Side-chain substitutions in a minibinder against an ATPase

The target is an ATPase, possibly a single domain of the full protein. Its binding site spans strands, helices and loops, and mixes aromatic and methionine side chains with acidic ones.

Target sequence: MAATDLSAPETTFVAEPGSHAATTTAVIAAPIENVWRAHVEPDLFVQWWGPAELTSRVETWEPTSGGSWRVVHIDPEGGEYGFRGVYHEVVPQERLIFTFEFEGMPGHVCLETHTFEAVEGGTRVTQHAVFQSVEDRDGMAESGMEAHAPVAMAQLQAVASSL

The starting design is an 84-residue helical minibinder: SEERFAGLSPKEKERERLKEMVVKLKRAQRAIIKLRSPEETEGMTEDELNEYFLENQTDGAEIKISFYLGLMKKRVAELDEELQ

Predicted structure:
Amino acid sequence: MAATDLSAPETTFVAEPGSHAATTTAVIAAPIENVWRAHVEPDLFVQWWGPAELTSRVETWEPTSGGSWRVVHIDPEGGEYGFRGVYHEVVPQERLIFTFEFEGMPGHVCLETHTFEAVEGGTRVTQHAVFQSVEDRDGMAESGMEAHAPVAMAQLQAVASSL
Amino acid sequence: SEERFAGLSPKEKERERLKEMVVKLKRAQRAIIKLRSPEETEGMTEDELNEYFLENQTDGAEIKISFYLGLMKKRVAELDEELQ
Repeated sequence: MAATDLSAPETTFVAEPGSHAATTTAVIAAPIENVWRAHVEPDLFVQWWGPAELTSRVETWEPTSGGSWRVVHIDPEGGEYGFRGVYHEVVPQERLIFTFEFEGMPGHVCLETHTFEAVEGGTRVTQHAVFQSVEDRDGMAESGMEAHAPVAMAQLQAVASSL
Repeated sequence: SEERFAGLSPKEKERERLKEMVVKLKRAQRAIIKLRSPEETEGMTEDELNEYFLENQTDGAEIKISFYLGLMKKRVAELDEELQ
């Protein structure tokens, strides 16, 4: 009986050469209602997205079409790191379409589509990211996305399964 | 303040802002890993800490920080070449 690795969802990462896109897929062992809440409730979102060692401050959180979001991470020396975007589509328990931008390097915007599907064993989450260039996409893939995506999905699963 | 950029061209200003943000992001990475792993990181140099961070990332925000740091370094290198 292999109990110690069961909390880490099996995660697939695809970044086709020459594409502007990267896709992460995982089955989260939690009900779709909970996985959805972890994405759209700000108090839950910051529990799995953002280093625990930094303070996360939610400045704006309007998860509706045309609404915006902004989260600031604050380091122990008071440095602030702002991330922001705009929601284009919010379909409960089905799909999120939103933009992602780091304020320290404006103009590098990623379009993310997250889809949610109830399946045997939990919720299949597919995160499709489209970058403005192949170079940006390759940079994201090379920053550890493939190697660390399973750990990031495990954090999402921990939050969603504890609800 | 913005006055330290007075007299610089738009590309020169961009380069200086990016350089400052690179320093800031690297400092944030070091702070994270020192707090997360104080015994393992004791005595490490700044470069060793930044390498240790990359090997020990645990969430999507940390990966995004590393991504943008890489983009900024590439853009600074481009601007250095263009402004020679």

Binder helix 1 lies along target Glu53, Pro76 and Tyr81, a binder loop passes target His148, and helix 3 reaches target Trp49, Phe102 and Met105. All structures and binding effects here are computed, not measured. Each design is made from the baseline, the best sequence so far, and compared with it.

The first design is Tyr68Leu, in helix 3. The tyrosine rests against target Phe102 and Met105 and hydrogen-bonds to the backbone of Phe102 and His108. This design ranks lower and is set aside. Leucine touches target Phe83 and Phe102 in a shifted pose, but its side chain cannot make hydrogen bonds, which probably explains the loss.

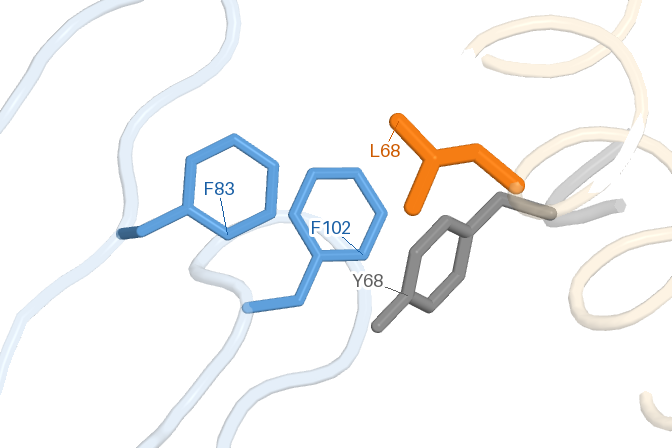
Tyr68Leu near target Phe83 and Phe102, with the old binder laid onto the new pose, the old side chain gray, the new one orange and target residues blue. The close-ups each come from a single predicted structure, whose polar contacts are dashed; the discussion ignores those that don't recur across predictions.

Ala28Met changes a helix 1 residue that touches target Tyr81. Predicted binding is greatly improved, and this becomes the baseline. Methionine keeps that contact and extends to target Leu54, while binder Ala61 gains target His73. The long, flexible side chain likely fills hydrophobic space that a methyl group leaves empty.

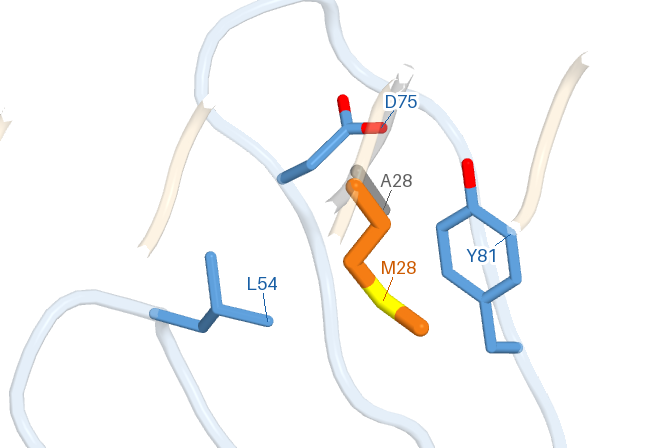
Ala28Met with target Leu54, Asp75 and Tyr81.

Asp59Thr lies in the loop before helix 3, where aspartate touches target Trp49 and Gly50 and hydrogen-bonds to the Gly50 backbone. The design comes out ahead in the prediction, so Thr59 joins Met28 in the baseline. Threonine keeps the packing without that bond. Binder Ala61 gains a backbone-to-backbone hydrogen bond with target Trp49, while binder Thr58 loses its bond to target Gln155. A neutral residue may be easier to bury here than a carboxylate.

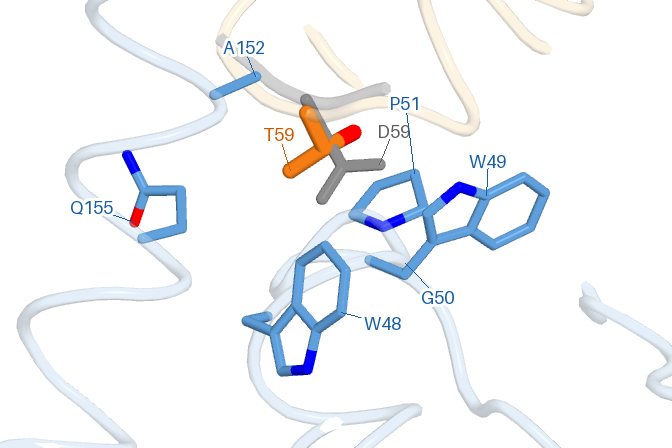
Asp59Thr among target Trp48, Trp49, Gly50, Pro51 and Gln155.

Arg75Lys alters a helix 3 residue that leans on target Met105. Predicted binding is essentially unchanged, and arginine stays. Lysine only grazes the methionine, suggesting that this contact contributes little.

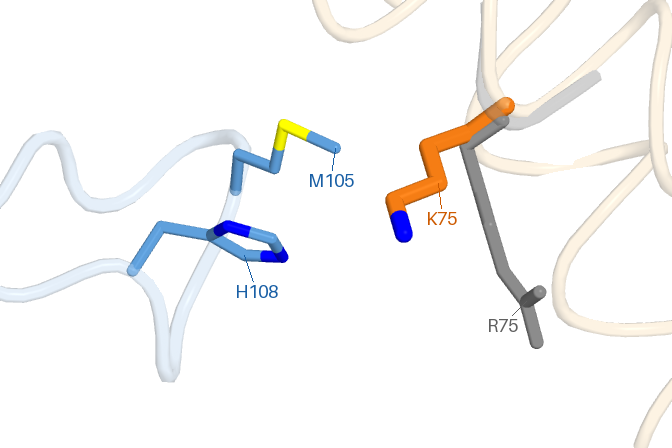
Arg75Lys beside target Met105 and His108.

Glu62Asp shortens a helix 3 side chain that sits against target Pro51, near the like charge of target Glu53. The design ranks level with the baseline and is not kept. Aspartate retains the charge but hardly reaches the proline, so close packing there seems dispensable.

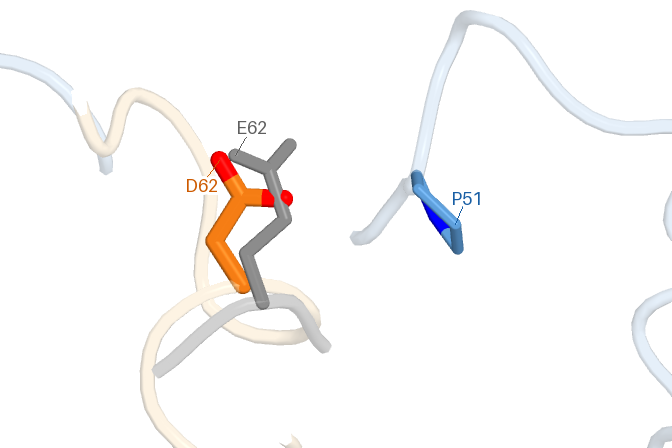
Glu62Asp next to target Pro51.

Lys74Arg, also in helix 3, replaces a lysine that forms a salt bridge with target Glu135. The prediction hardly moves, and the baseline stands. Arginine lies against the glutamate without the bridge. Ion pairs exposed to water often add little, as may be the case here.

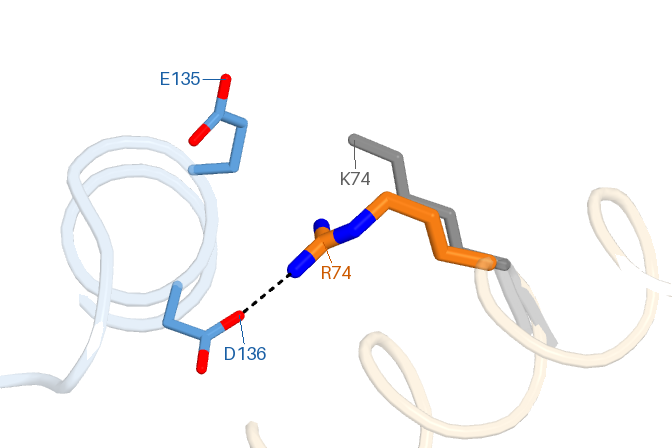
Lys74Arg with target Glu135 and Asp136.

Leu35Gly removes a helix 1 side chain that contacts target Glu53. It is predicted to bind about as well, and leucine is retained. Glycine makes almost no contact, and binder Ile32 also loses touch with the glutamate. Nonpolar packing on this charged residue appears to be worth little.

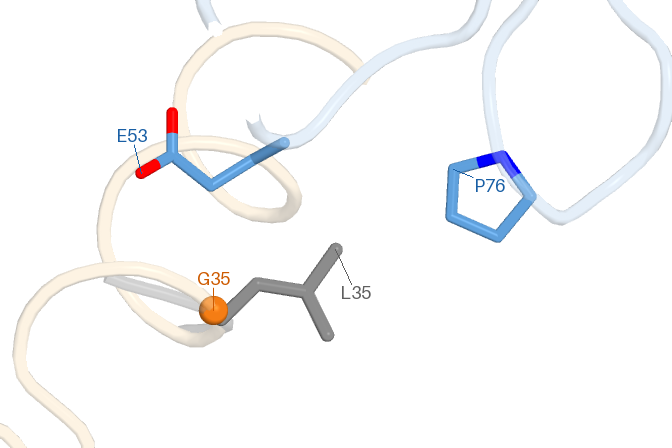
Leu35Gly near target Glu53 and Pro76.

Lys24Arg + Leu25Met changes neighbors in helix 1. Both touch target Tyr81, with Lys24 bonding to it through the backbone and Leu25 also reaching target Phe102. The pair comes out even and is not adopted. Arginine adds a hydrogen bond to the backbone of target Glu80, and methionine keeps leucine's partners. Gains and losses elsewhere may offset one another.

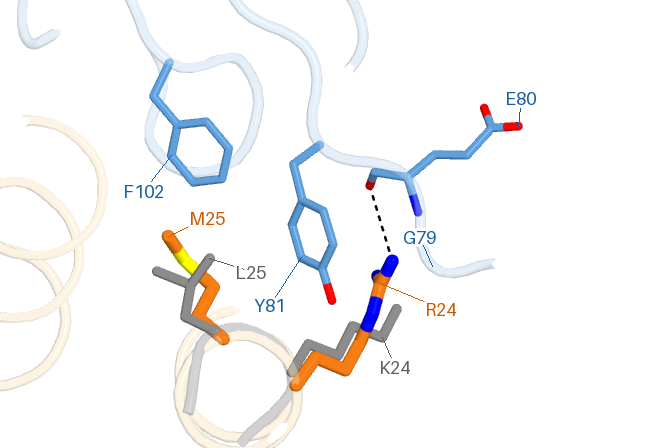
Lys24Arg + Leu25Met with target Gly79, Glu80, Tyr81 and Phe102.

Asn56Tyr + Glu62Met replaces a loop residue that skims target His148 and the glutamate beside target Pro51. The design ranks far lower and is dropped. Neither new side chain holds a stable contact. Binder Leu54 and Gln57 lose their backbone hydrogen bonds to target His148, and Gln57 loses its bond to target Ser143. A loosened loop is a plausible cause, though neither substitution can be blamed alone.

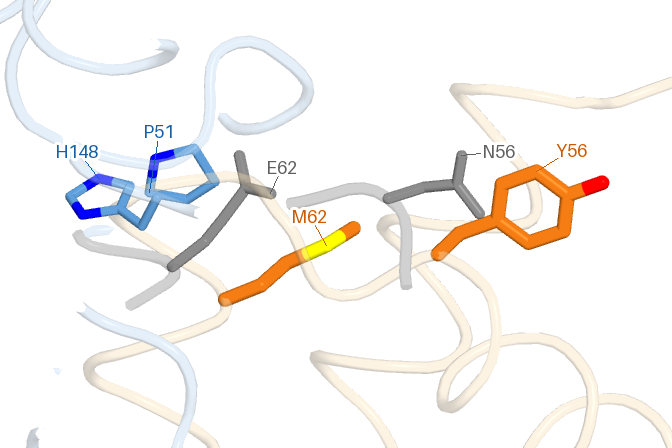
Asn56Tyr + Glu62Met with target Pro51 and His148.

Glu55Lys reverses a charge in helix 2, at a residue in faint contact with target His148. The ranking is much the same, so glutamate remains. Lysine is equally peripheral, which may explain why either charge serves. A new salt bridge from binder Arg27 to target Asp75 brings no evident benefit.

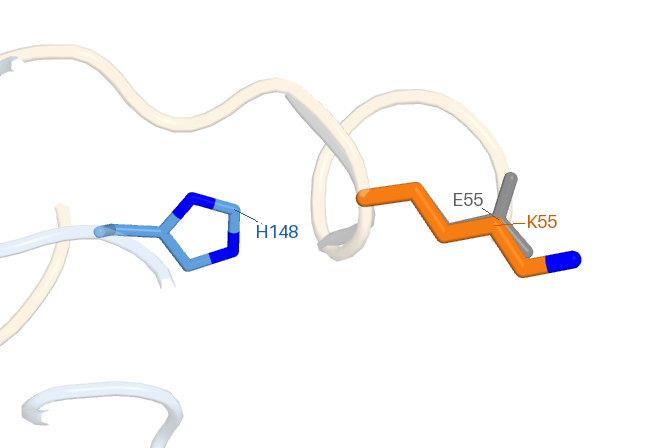
Glu55Lys near target His148.

Arg27Glu + Glu62Arg reverses charges in helices 1 and 3. In the baseline, Arg27 just brushes target Glu77, and Glu62 meets target Pro51. Predicted binding is sharply reduced, and the pair is discarded. Glu27 finds no lasting partner, Arg62 lies on target Trp49 and Gly50, and the pose shifts, breaking hydrogen bonds to target Ser143 and His148. Repulsion between Glu27 and the acidic target surface could contribute, as could the bulk of Arg62, but the effects are not separated.

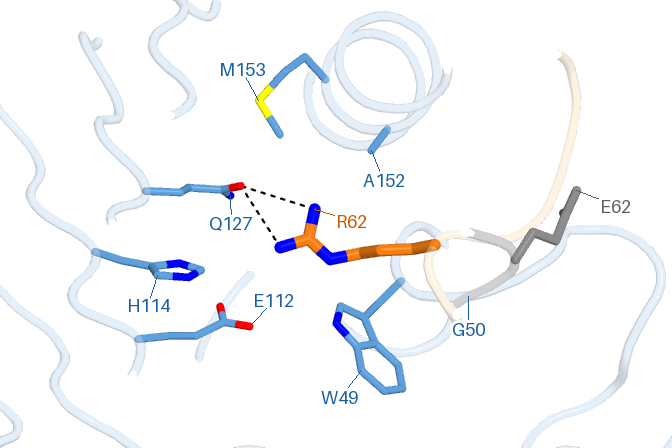
Glu62Arg with nearby target residues including Trp49, Gly50 and Glu112.

Leu25Ala + Leu71Phe changes the helix 1 leucine on target Tyr81 and Phe102 and a helix 3 leucine on target Met105, His108 and Asp136. This design comes out far behind and is not kept. Phenylalanine holds the same partners, but alanine scarcely reaches Tyr81, and binder Tyr68 loses its hydrogen bond to target Phe102. A gap at position 25, crowding at 71, or both may be responsible.

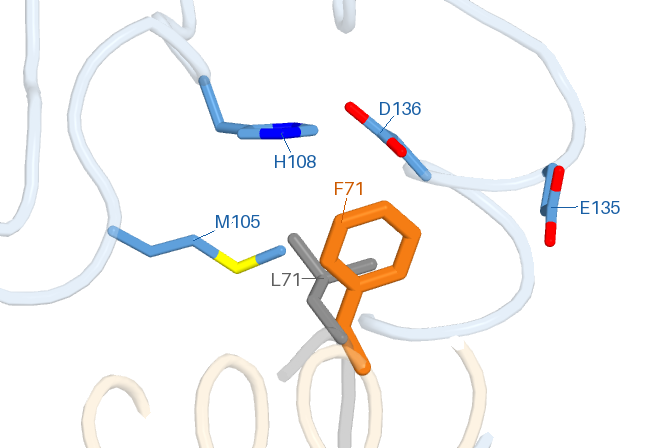
Leu71Phe among target Met105, His108, Glu135 and Asp136.

Ala61His enlarges a helix 3 residue that touches target Trp49, Pro51 and His73 and shares a backbone hydrogen bond with Trp49. It ranks about equal, and alanine stays. Histidine preserves these interactions and adds target Gly50 and Phe83. The cost of burying a polar ring may cancel the extra packing.

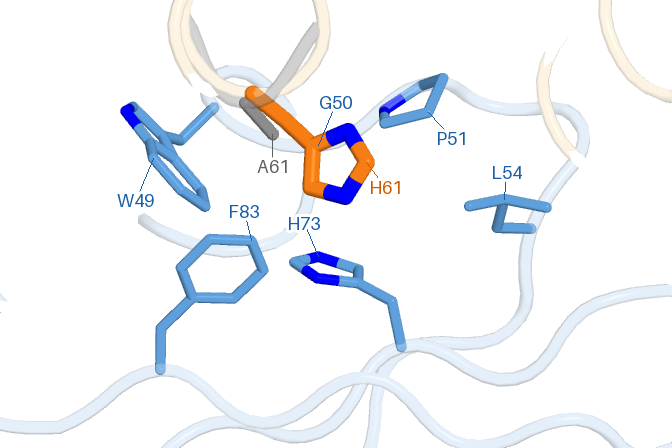
Ala61His with target Trp49, Gly50, Pro51, His73 and Phe83.

Leu35Arg puts a positive charge where leucine meets target Glu53. Predicted binding holds steady, as does the baseline. Arginine touches target Glu53 and Pro76 but forms no salt bridge. With glycine also tolerated, this position seems fairly indifferent to its side chain.

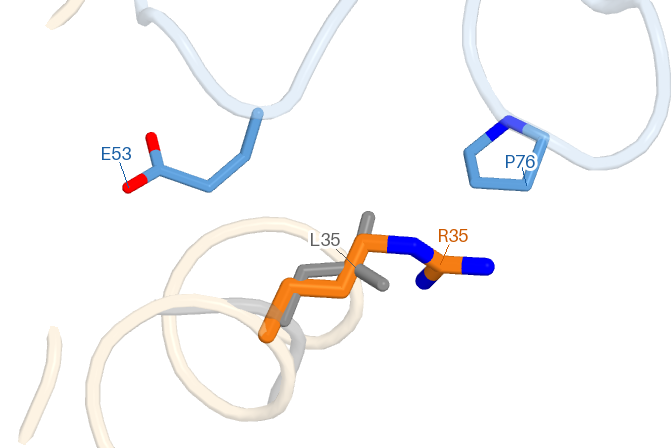
Leu35Arg beside target Glu53 and Pro76.

Gln57His changes the loop residue that hydrogen-bonds to the backbone of target Ser143 and rests on target His148. The design is predicted to bind worse, so glutamine is retained. Histidine keeps the packing and backbone bond with His148 but loses the bond to Ser143. Its rigid ring probably cannot place a donor where the flexible amide does.

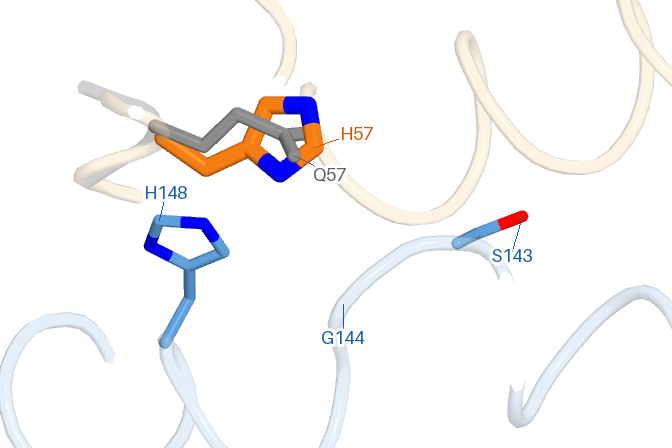
Gln57His with target Ser143, Gly144 and His148.

Tyr68Leu + Lys74Met replaces the tyrosine bonded to target Phe102 and His108 and the lysine paired with target Glu135. It ranks lower, leaving the baseline in place. Leucine still touches Phe102 and methionine touches Glu135, but the hydrogen bonds and salt bridge are gone. Since Tyr68Leu alone also falls behind, on an earlier baseline, it is the likelier cause.

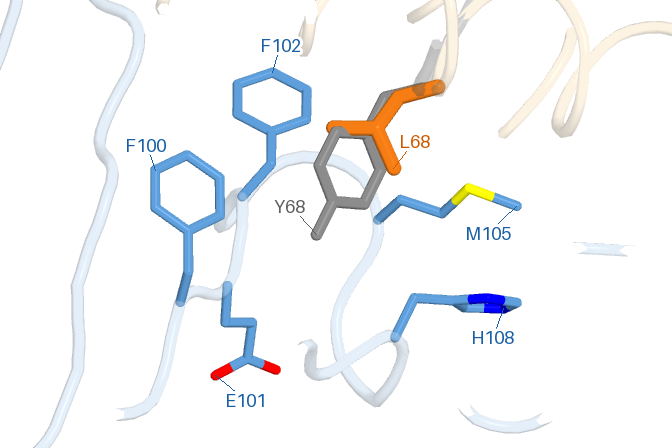
Tyr68Leu among target Phe100, Glu101, Phe102, Met105 and His108.

Leu25Ile + Ala31Leu alters helix 1, where Leu25 contacts target Tyr81 and Phe102 and Ala31 contacts target Pro76. Predicted binding is improved, and both substitutions enter the baseline. Isoleucine keeps the aromatic partners, while Leu31 spreads across target Asp75, Pro76 and Glu77. That broader coverage may account for the gain, although neither substitution is tested alone.

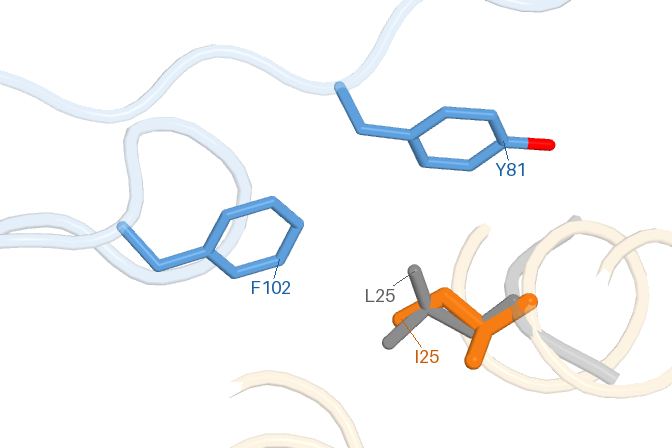
Leu25Ile against target Tyr81 and Phe102.

The best design overall carries Leu25Ile + Ala28Met + Ala31Leu + Asp59Thr. It is predicted to bind far better than the start, and its interface is modelled with confidence.

Final sequence: SEERFAGLSPKEKERERLKEMVVKIKRMQRLIIKLRSPEETEGMTEDELNEYFLENQTTGAEIKISFYLGLMKKRVAELDEELQ

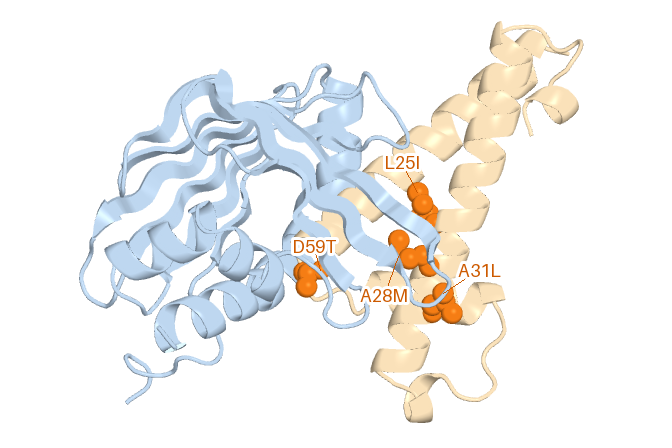
The final complex, with the target pale blue, the binder pale orange and side chains that differ from the start as orange spheres.

Against this target, the predictions favor substantial hydrophobic side chains along binder helix 1. The clearest case is Met28, reaching target Leu54 and Tyr81, supported by the combination of Ile25 on the target's aromatic rings and Leu31 over target Pro76. In the binder loop, they favor neutral threonine over aspartate at 59. They also favor side chains that hydrogen-bond to the target's backbone: Gln57 to Ser143, and Tyr68 to Phe102 and His108.

Binder positions 35, 55, 61, 74 and 75 tolerate the single substitutions tried, and 62 accepts either acid. The predictions argue against giving up the hydrogen bonds of Gln57 or Tyr68, and against shrinking 25 while enlarging 71. They also disfavor Asn56Tyr + Glu62Met and Arg27Glu + Glu62Arg, both of which remove the acid at 62 and lose hydrogen bonds to target Ser143 and His148.